Biochemist: The target is a beta-lactamase-inhibitor-like PepSY-like domain-containing protein, with this sequence: MKKIILSAAFLAFAGMTAVNASEVKSPVAITVKQDSTTKTPVELKDLPEAVKTTLQSEPVKAWTPTAASLVTNADKTQYYEIEVKKDAETAAIKIGVDGKIIQ

The starting binder is a nanobody, numbered sequentially along its chain: QVQLQESGGGLVQAGGSLRLSCAASGNTSGIYAMGWYRQAPGKEREFVASISNRGITNYADSVKGRFTISRDNAKNTVYLQMNSLKPEDTAVYYCAVLARDSRNPGILVFYWGQGTQVTVSS

Structure prediction before any mutation:
């Protein structure tokens, strides 16, 4: 029946409404322009010693680093964002170039 | 947000004891560890002791055997029992917690108390 097809079409393309919302939620990659903050991947081995020291300190040491980025804010200040995991949990830690954890 | 309220500091003679307390309030469900740091005049803030949400304790070498950290999970409160105090222990003691940021739970942050003065006279 025609209404069943419309219902199925709506379900399939309710995702078009959700696709429109998904398009609004589209993947990352819209460029930094807005606040001029940039993120550049950094190898864990290339992190500054102060940052490595913080990652090895209690209680942060319980979390295992998995990836890092250097974040440069619009005002040119910088910090490292370190992706970490512990058991089934994941998180990130923001650490200044001086090794201090920031918010 | 997590708010921290310290108490128990004061003046004590060398060889004496003090017990510090720190109560965490607010969004405490994301707390992974609580601990104590201290800062003496003209010195960098230094780690003293920590206790994880699973009860794992760690101490700075300078306080091992004299200080004991414990927590009451039901009250989200951490305690630092300080025995055999020395003039070198004189500092502002800060409570700290490692927790998920309330506004961005993917981020781990430290929340800090305002500090409590401990003075050990000879």
């Amino acid at each position: 029946m025609k209404k069943i097809i419309l219902s199925a079409a709506f379900l399939a393309f309710a995702g078009m409404t959700a696709v429109n919302a998904s398009e609004v939620k589209s993947p990352v990659a819209i460029t930094v322009k807005q606040d001029s903050t940039t993120k550049t991947p950094v190898e864990l081995k290339d992190l500054p010693e102060a940052v490595k020291t913080t990652l090895q300190s209690e209680p942060v040491k319980a979390w295992t680093p998995t990836a890092a980025s250097l974040v440069t804010n619009a005002d040119k200040t910088q910090y490292y964002e370190i992706e970490v995991k512990k058991d089934a949990e994941t998180a990130a830690i923001k650490i200044g170039v001086d090794g201090k954890i920031i918010q | 947000q997590v708010q921290l309220q310290e108490s128990g500091g004061g003046l004590v003679q060398a060889g004496g004891s003090l017990r510090l307390s720190c109560a965490a309030s607010g969004n405490t469900s994301g707390i992974y560890a609580m601990g104590w740091y201290r800062q003496a005049p003209g010195k960098e803030r230094e780690f003293v002791a920590s206790i994880s949400n699973r009860g794992i304790t760690n101490y700075a070498d300078s306080v091992k055997g004299r200080f004991t950290i414990s927590r009451d999970n039901a009250k989200n409160t951490v305690y630092l029992q300080m025995n055999s105090l020395k003039p070198e222990d004189t500092a502002v003691y800060y409570c700290a917690v490692l927790a998920r940021d309330s506004r961005n739970p993917g981020i781990l942050v430290f929340y800090w108390g305002q500090g409590t003065q401990v003075t050990v006279s000879s």

Where do they meet?

Structural biologist: The target presents E58, helical P59 and V60, W63, strand residues E89 to K94, and its tail, I101 to Q103. The nanobody's CDR3 pairs with the strand and reaches the helix and tail, while CDR1, CDR2 and the framework lie around target E58, P59, W63 and E89. Every structure and outcome here is a computed prediction, untested by experiment. Each candidate mutates the reference, meaning the best nanobody so far, and is compared with it.

Biochemist: Start with I107V, in CDR3.

Structural biologist: The isoleucine packs against target A92 and K94. The predicted effect is neutral, so the reference stays. Valine keeps K94 but no longer reaches A92, which suggests that side-chain contact matters little.

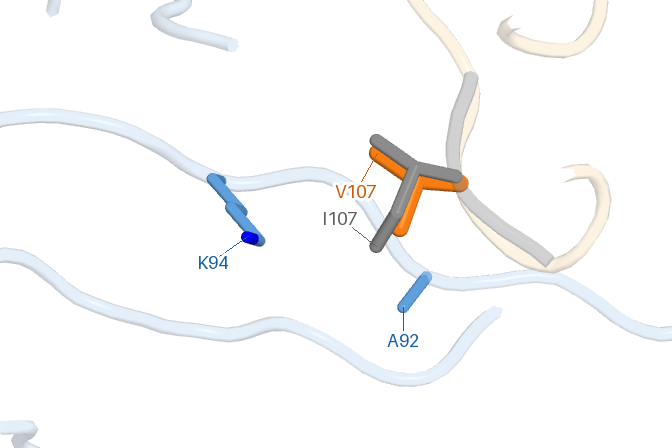
I107V near target A92 and K94, the old binder laid onto the new pose, with the old side chain gray, the new one orange and target residues blue. The close-ups each come from a single predicted structure, whose polar contacts are dashed; the discussion ignores those that don't recur across predictions.

Biochemist: And its neighbor, L108V?

Structural biologist: This leucine rests on target W63, A91 and I93, and its backbone hydrogen-bonds to that of A92. Here the predicted effect is strongly negative. Valine retains W63 and the backbone bond but loses A91 and I93. It probably falls short of filling the hydrophobic space between the tryptophan and the strand.

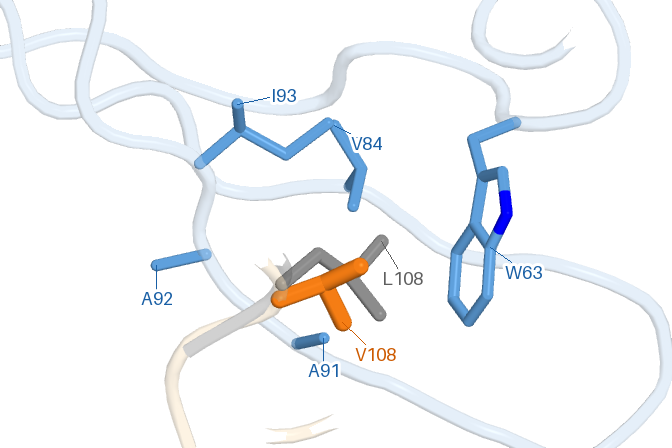
L108V among target W63, V84, A91, A92 and I93.

Biochemist: What about L98R, also in CDR3?

Structural biologist: The leucine lies against target P59. The mutation has a large negative predicted effect, and the nanobody can no longer be placed with confidence. A likely reason is that a charged group is costly to bury against a nonpolar proline ring.

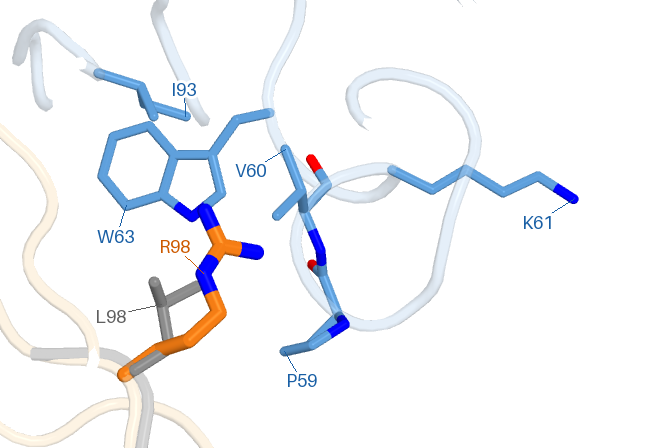
L98R overlaid on the earlier pose, near target P59, V60, W63 and I93.

Biochemist: How does L98V+L108F+V109K fare?

Structural biologist: Beforehand, the leucines cover target P59, W63, A91 and I93, and the valine touches target Q103. Together their predicted effect is very negative, with no reliable pose. Reshaping hydrophobic contacts while adding a charge may disrupt the fit of CDR3, but the mutations can't be blamed individually.

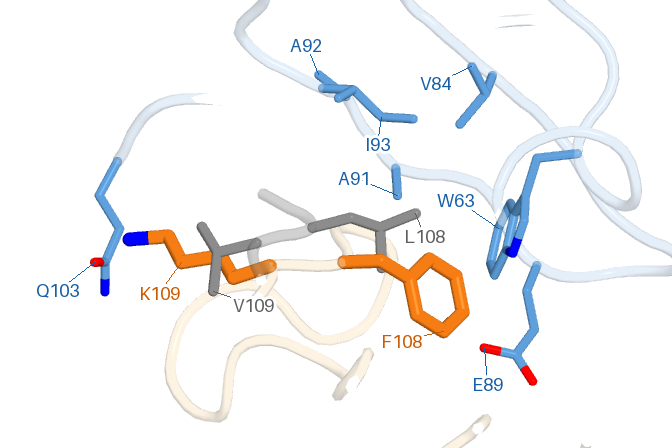
L108F and V109K overlaid on the earlier pose, near target W63, A91, I93 and Q103.

Biochemist: Take D101N, in the same loop.

Structural biologist: The aspartate only grazes target Q103. The predicted effect is positive, and this candidate becomes the reference. Asparagine also just brushes Q103, so the contacts don't explain the gain. Perhaps shedding a negative charge helps near the end of the target chain.

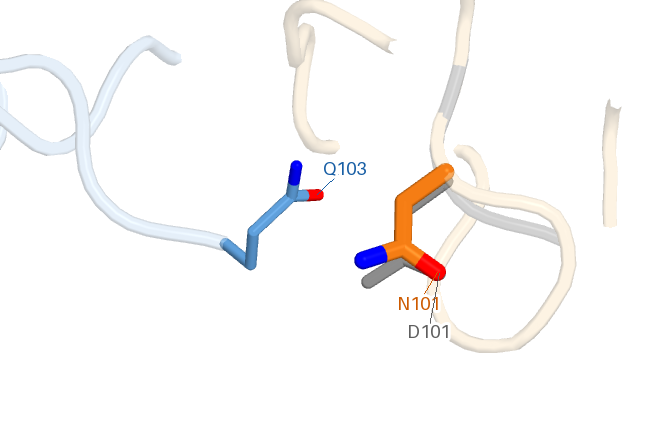
D101N beside target Q103.

Biochemist: What happens with S50G+G106K+L108H?

Structural biologist: The CDR2 serine is at the fringe of target E58 and P59, the glycine makes a backbone bond to target A92, and the leucine sits among target W63, A91 and I93. The predicted effect is sharply negative, and placement becomes uncertain. Histidine may be too polar for that space, or losing glycine may strain the loop; this candidate can't distinguish them.

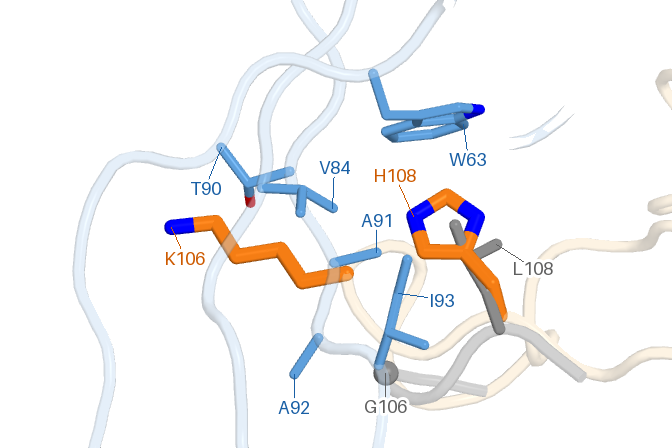
L108H and G106K overlaid on the earlier pose, near target W63, A91, A92 and I93.

Biochemist: And L98R, now with D101N present?

Structural biologist: The leucine still contacts target P59. Once again the predicted effect is strongly negative, without a trustworthy pose. The same result in both backgrounds supports the idea that arginine is mismatched to this nonpolar surface.

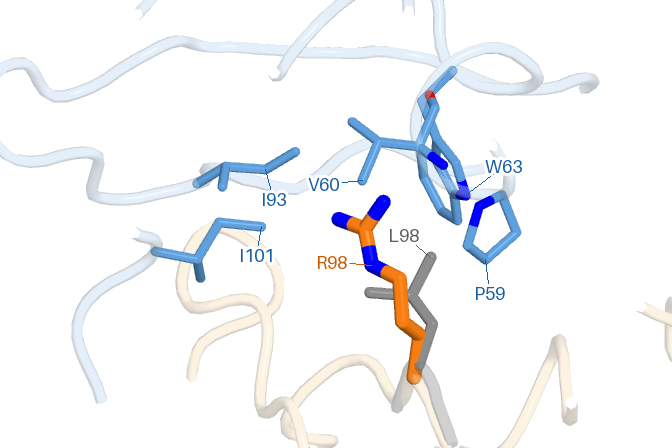
L98R overlaid on the earlier pose, near target P59, V60, W63, I93 and I101.

Biochemist: Consider R100Q+I107R+F110Y, all in CDR3.

Structural biologist: The arginine forms a salt bridge with target E89 and a hydrogen bond to the T90 backbone. The isoleucine touches target A92 and K94, and the phenylalanine covers target P59, V60 and I101, with a backbone hydrogen bond to Q103. A large negative effect is predicted, and no dependable pose emerges. Losing the salt bridge, putting a positive charge near K94, or adding a hydroxyl to a hydrophobic patch could each contribute.

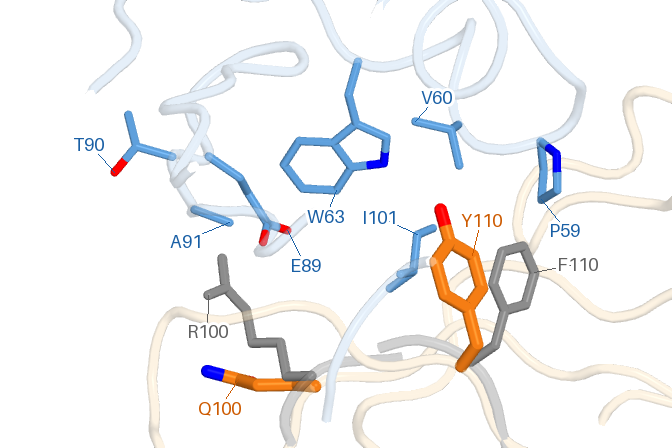
F110Y and R100Q overlaid on the earlier pose, near target P59, V60, E89, T90 and I101.

Biochemist: What does A33M do in CDR1?

Structural biologist: The alanine sits against target P59. Its replacement has a negative predicted effect. Methionine still touches P59, but the pose shifts: nanobody R54 gains a salt bridge to target D87, while nanobody F110 loses target V60. The longer side chain seems to need more room than is available.

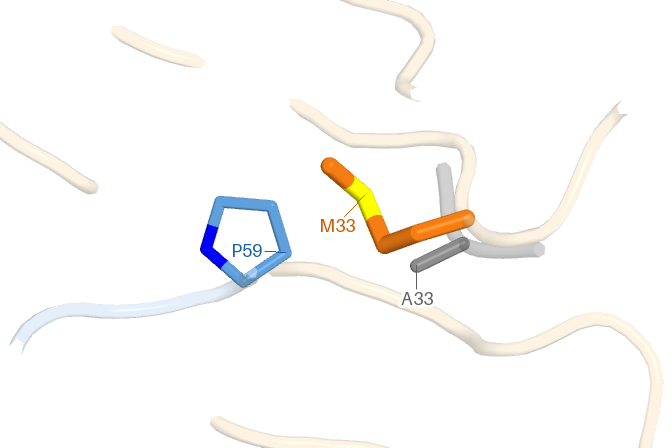
A33M beside target P59.

Biochemist: And I107L?

Structural biologist: It replaces the isoleucine resting on target A92 and K94. The predicted effect is negligible, leaving the reference as it is. Leucine keeps both contacts, the pose moves, and nanobody N58 gains a hydrogen bond to target E58. Taken with the valine result, this suggests tolerance for different aliphatic shapes here.

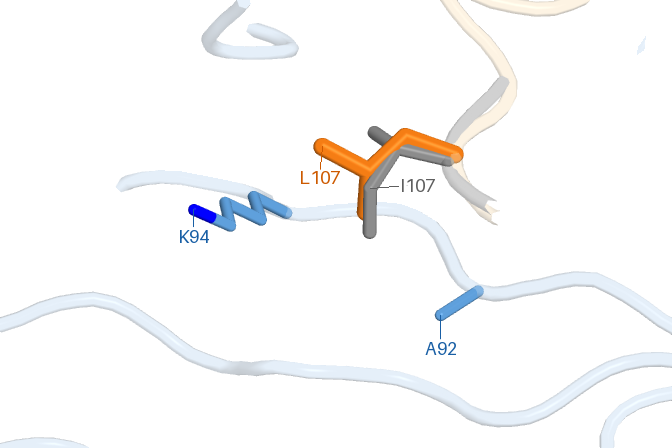
I107L beside target A92 and K94.

Biochemist: What about N58K, in CDR2?

Structural biologist: That asparagine packs against the target's E58. The prediction is essentially no change, and the mutation isn't kept. Lysine packs there too without forming a salt bridge, though nanobody R54 gains one with target D87. Having an opposite charge nearby apparently doesn't guarantee a useful pair.

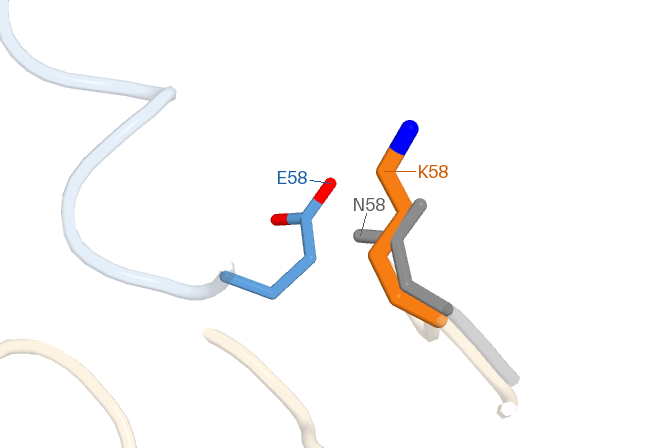
Nanobody mutation N58K beside target E58.

Biochemist: How about Y32D+N58D+L108F?

Structural biologist: The CDR1 tyrosine packs on target W63 and E89 and hydrogen-bonds to E89. The asparagine touches target E58, and the leucine touches target W63, A91 and I93. For this combination the predicted effect is heavily negative, and the pose is unresolved. Phenylalanine may crowd the leucine's space, or an aspartate may repel a target glutamate, but no cause is isolated.

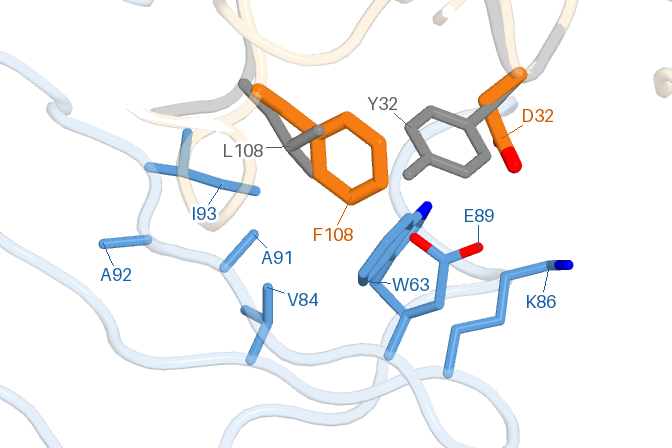
L108F and Y32D overlaid on the earlier pose, near target W63, K86, E89, A91 and I93.

Biochemist: Take L98F.

Structural biologist: The leucine's partner is target P59. This has a positive predicted effect, so L98F joins D101N in the reference. Phenylalanine reaches both P59 and V60. Its broad ring probably covers more of the helix's nonpolar face, offering bulk without arginine's charge.

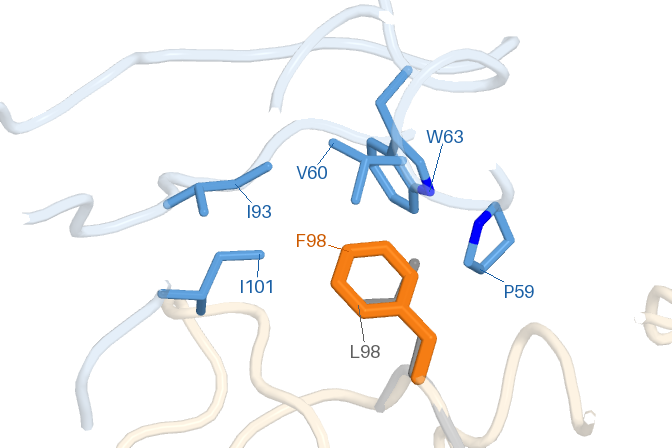
L98F among target P59, V60, W63, I93 and I101.

Biochemist: What comes of Y32D+S50D+I56S?

Structural biologist: The tyrosine engages target W63 and E89, the serine skims target E58, and the CDR2 isoleucine has no consistent target contact. The predicted effect is positive, and all three mutations enter the reference. Nanobody D32 packs on and hydrogen-bonds to target W63, and forms a salt bridge with target K86. Nanobody S56 has no stable partner, and D50 sits near the like charge of target E58. Meanwhile, nanobody N101 loses a hydrogen bond it makes to target Q103 in the preceding reference, and nanobody F110 loses target V60. The new polar contacts plausibly outweigh these costs, though no single mutation can be credited.

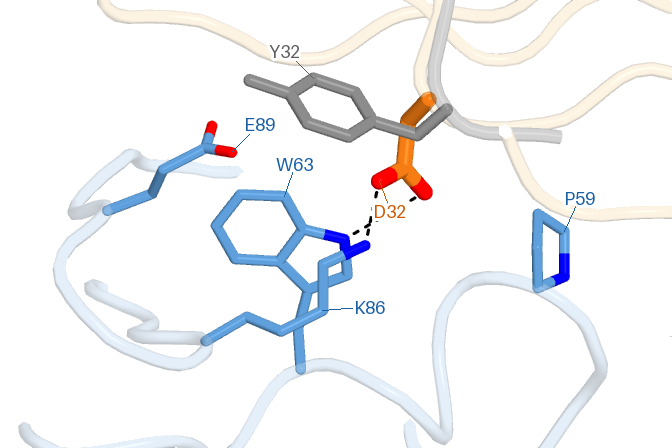
Y32D among target P59, W63, K86 and E89.

Biochemist: Then what about D50N?

Structural biologist: The aspartate is close to negatively charged target E58. No appreciable effect is predicted, so the reference keeps D50. Asparagine removes the charge and lightly touches target E58 and P59. Any repulsion therefore seems mild, and the charge at this position is unlikely to explain the previous gain.

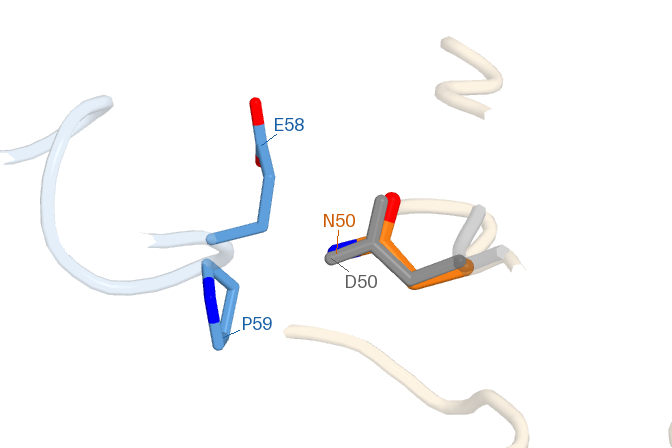
D50N near target E58 and P59.

Biochemist: And V109L, in CDR3?

Structural biologist: The valine packs against target Q103. The predicted effect is negative, by a wide margin. Leucine keeps that contact, nanobody Y37 gains packing on target E58 and P59, and nanobody F110 regains target V60. However, nanobody D32 loses its interactions with target W63 and K86. The local contact doesn't explain the result; a small change in CDR3 may unsettle CDR1 across the interface.

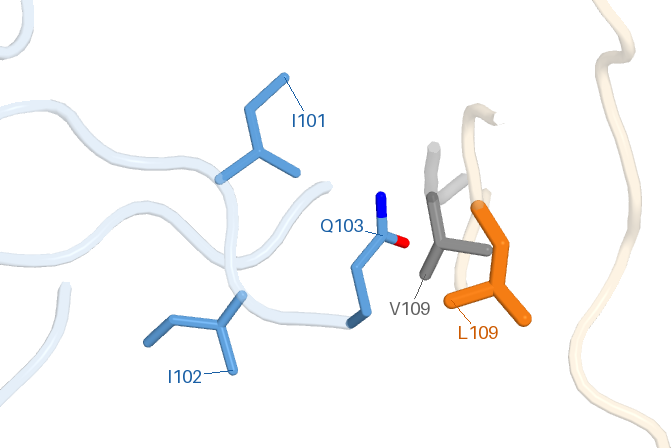
V109L beside target I101, I102 and Q103.

Biochemist: What does D50Y+L108Y+V109W give?

Structural biologist: The aspartate neighbors target E58, the leucine nestles among target W63, A91 and I93, and the valine meets target Q103. The predicted effect is severely negative, with no credible placement of the nanobody. Introducing so many large rings probably overcrowds the interface, though their separate contributions are unknown.

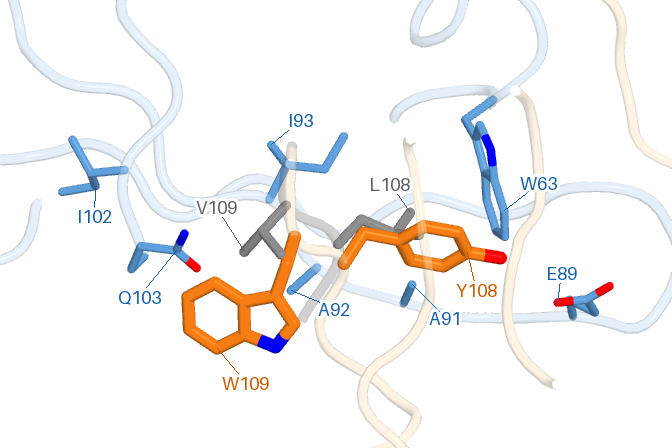
L108Y and V109W overlaid on the earlier pose, near target W63, A91, I93 and Q103.

Biochemist: And F110D?

Structural biologist: The phenylalanine now covers target P59 and I101. Replacing it has a strongly negative predicted effect and leaves the pose uncertain. Aspartate presumably both removes the hydrophobic cover and puts a charge against nonpolar side chains.

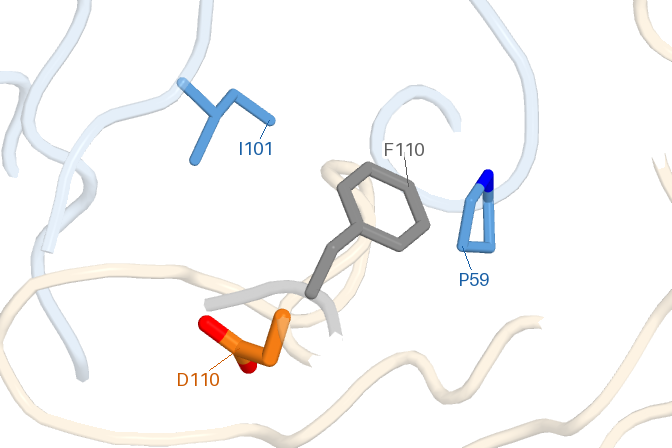
F110D overlaid on the earlier pose, near target P59 and I101.

Biochemist: How does R54Y+F98M+I107W fare?

Structural biologist: The CDR2 arginine pairs with target D87, the phenylalanine covers target P59 and V60, and the isoleucine touches target A92 and K94. The predicted effect is large and negative. Tyrosine finds no lasting contact, methionine packs on target W63 instead of the helix, and tryptophan spreads over target E81, A92, I93 and K94. Nanobody Y37 and W112 gain packing on target E58 and P59, respectively. But nanobody D32 loses target W63 and K86 and approaches the like charge of E89. The added packing apparently can't make up for the lost interactions, though which mutation drives this is unclear.

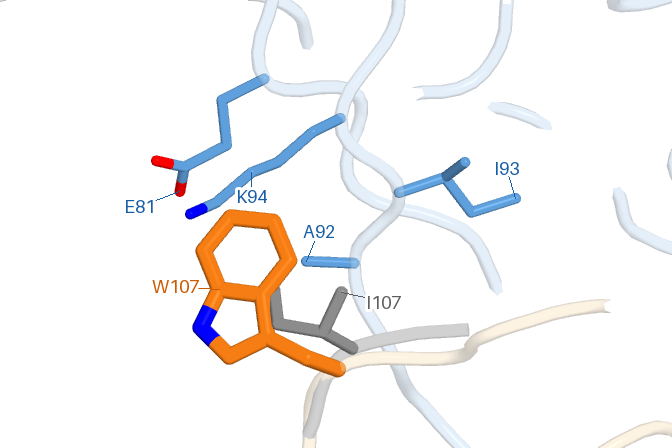
I107W beside target E81, A92, I93 and K94.

Biochemist: Which design is best overall?

Structural biologist: The one carrying Y32D+S50D+I56S+L98F+D101N. Its predicted effect relative to the start is strongly positive, and its interface is modelled with confidence. Its sequence is: QVQLQESGGGLVQAGGSLRLSCAASGNTSGIDAMGWYRQAPGKEREFVADISNRGSTNYADSVKGRFTISRDNAKNTVYLQMNSLKPEDTAVYYCAVFARNSRNPGILVFYWGQGTQVTVSS

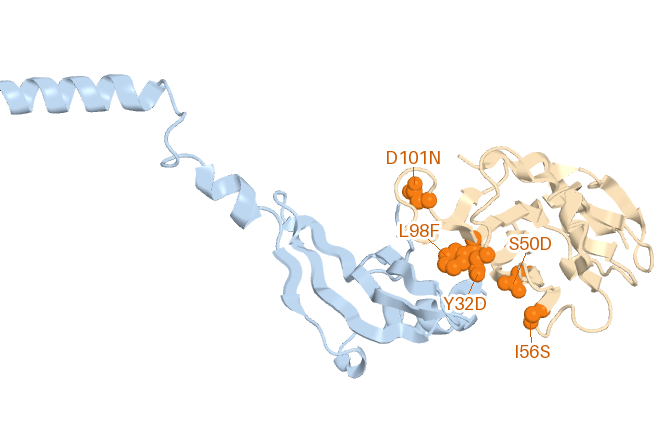
The final complex, with the target pale blue, the nanobody pale orange, and side chains that differ from the start as orange spheres.

Biochemist: What does this target want from a binder?

Structural biologist: The predictions favor a closely fitted hydrophobic CDR3. On the nanobody, that means phenylalanine at 98 over target P59 and V60, leucine at 108 among target W63, A91 and I93, valine at 109 against target Q103, and phenylalanine at 110 over target P59 and I101. The backbones of nanobody G106 and L108 pair with target A92, and a small residue at nanobody 33 suits target P59.

Around that core, the best design pairs nanobody D32 with target K86 and W63, nanobody R54 with target D87, and nanobody R100 with target E89, although none of these positions is mutated alone. Asparagine is preferred over aspartate at nanobody 101. There is latitude elsewhere on the nanobody: isoleucine, valine or leucine at 107, aspartate or asparagine at 50, and asparagine or lysine at 58.

The predictions argue against arginine at nanobody 98, aspartate at 110, a shorter side chain at 108, and extra length at 33 or 109. They also caution against packing gained at the expense of the polar contacts to target W63 and K86.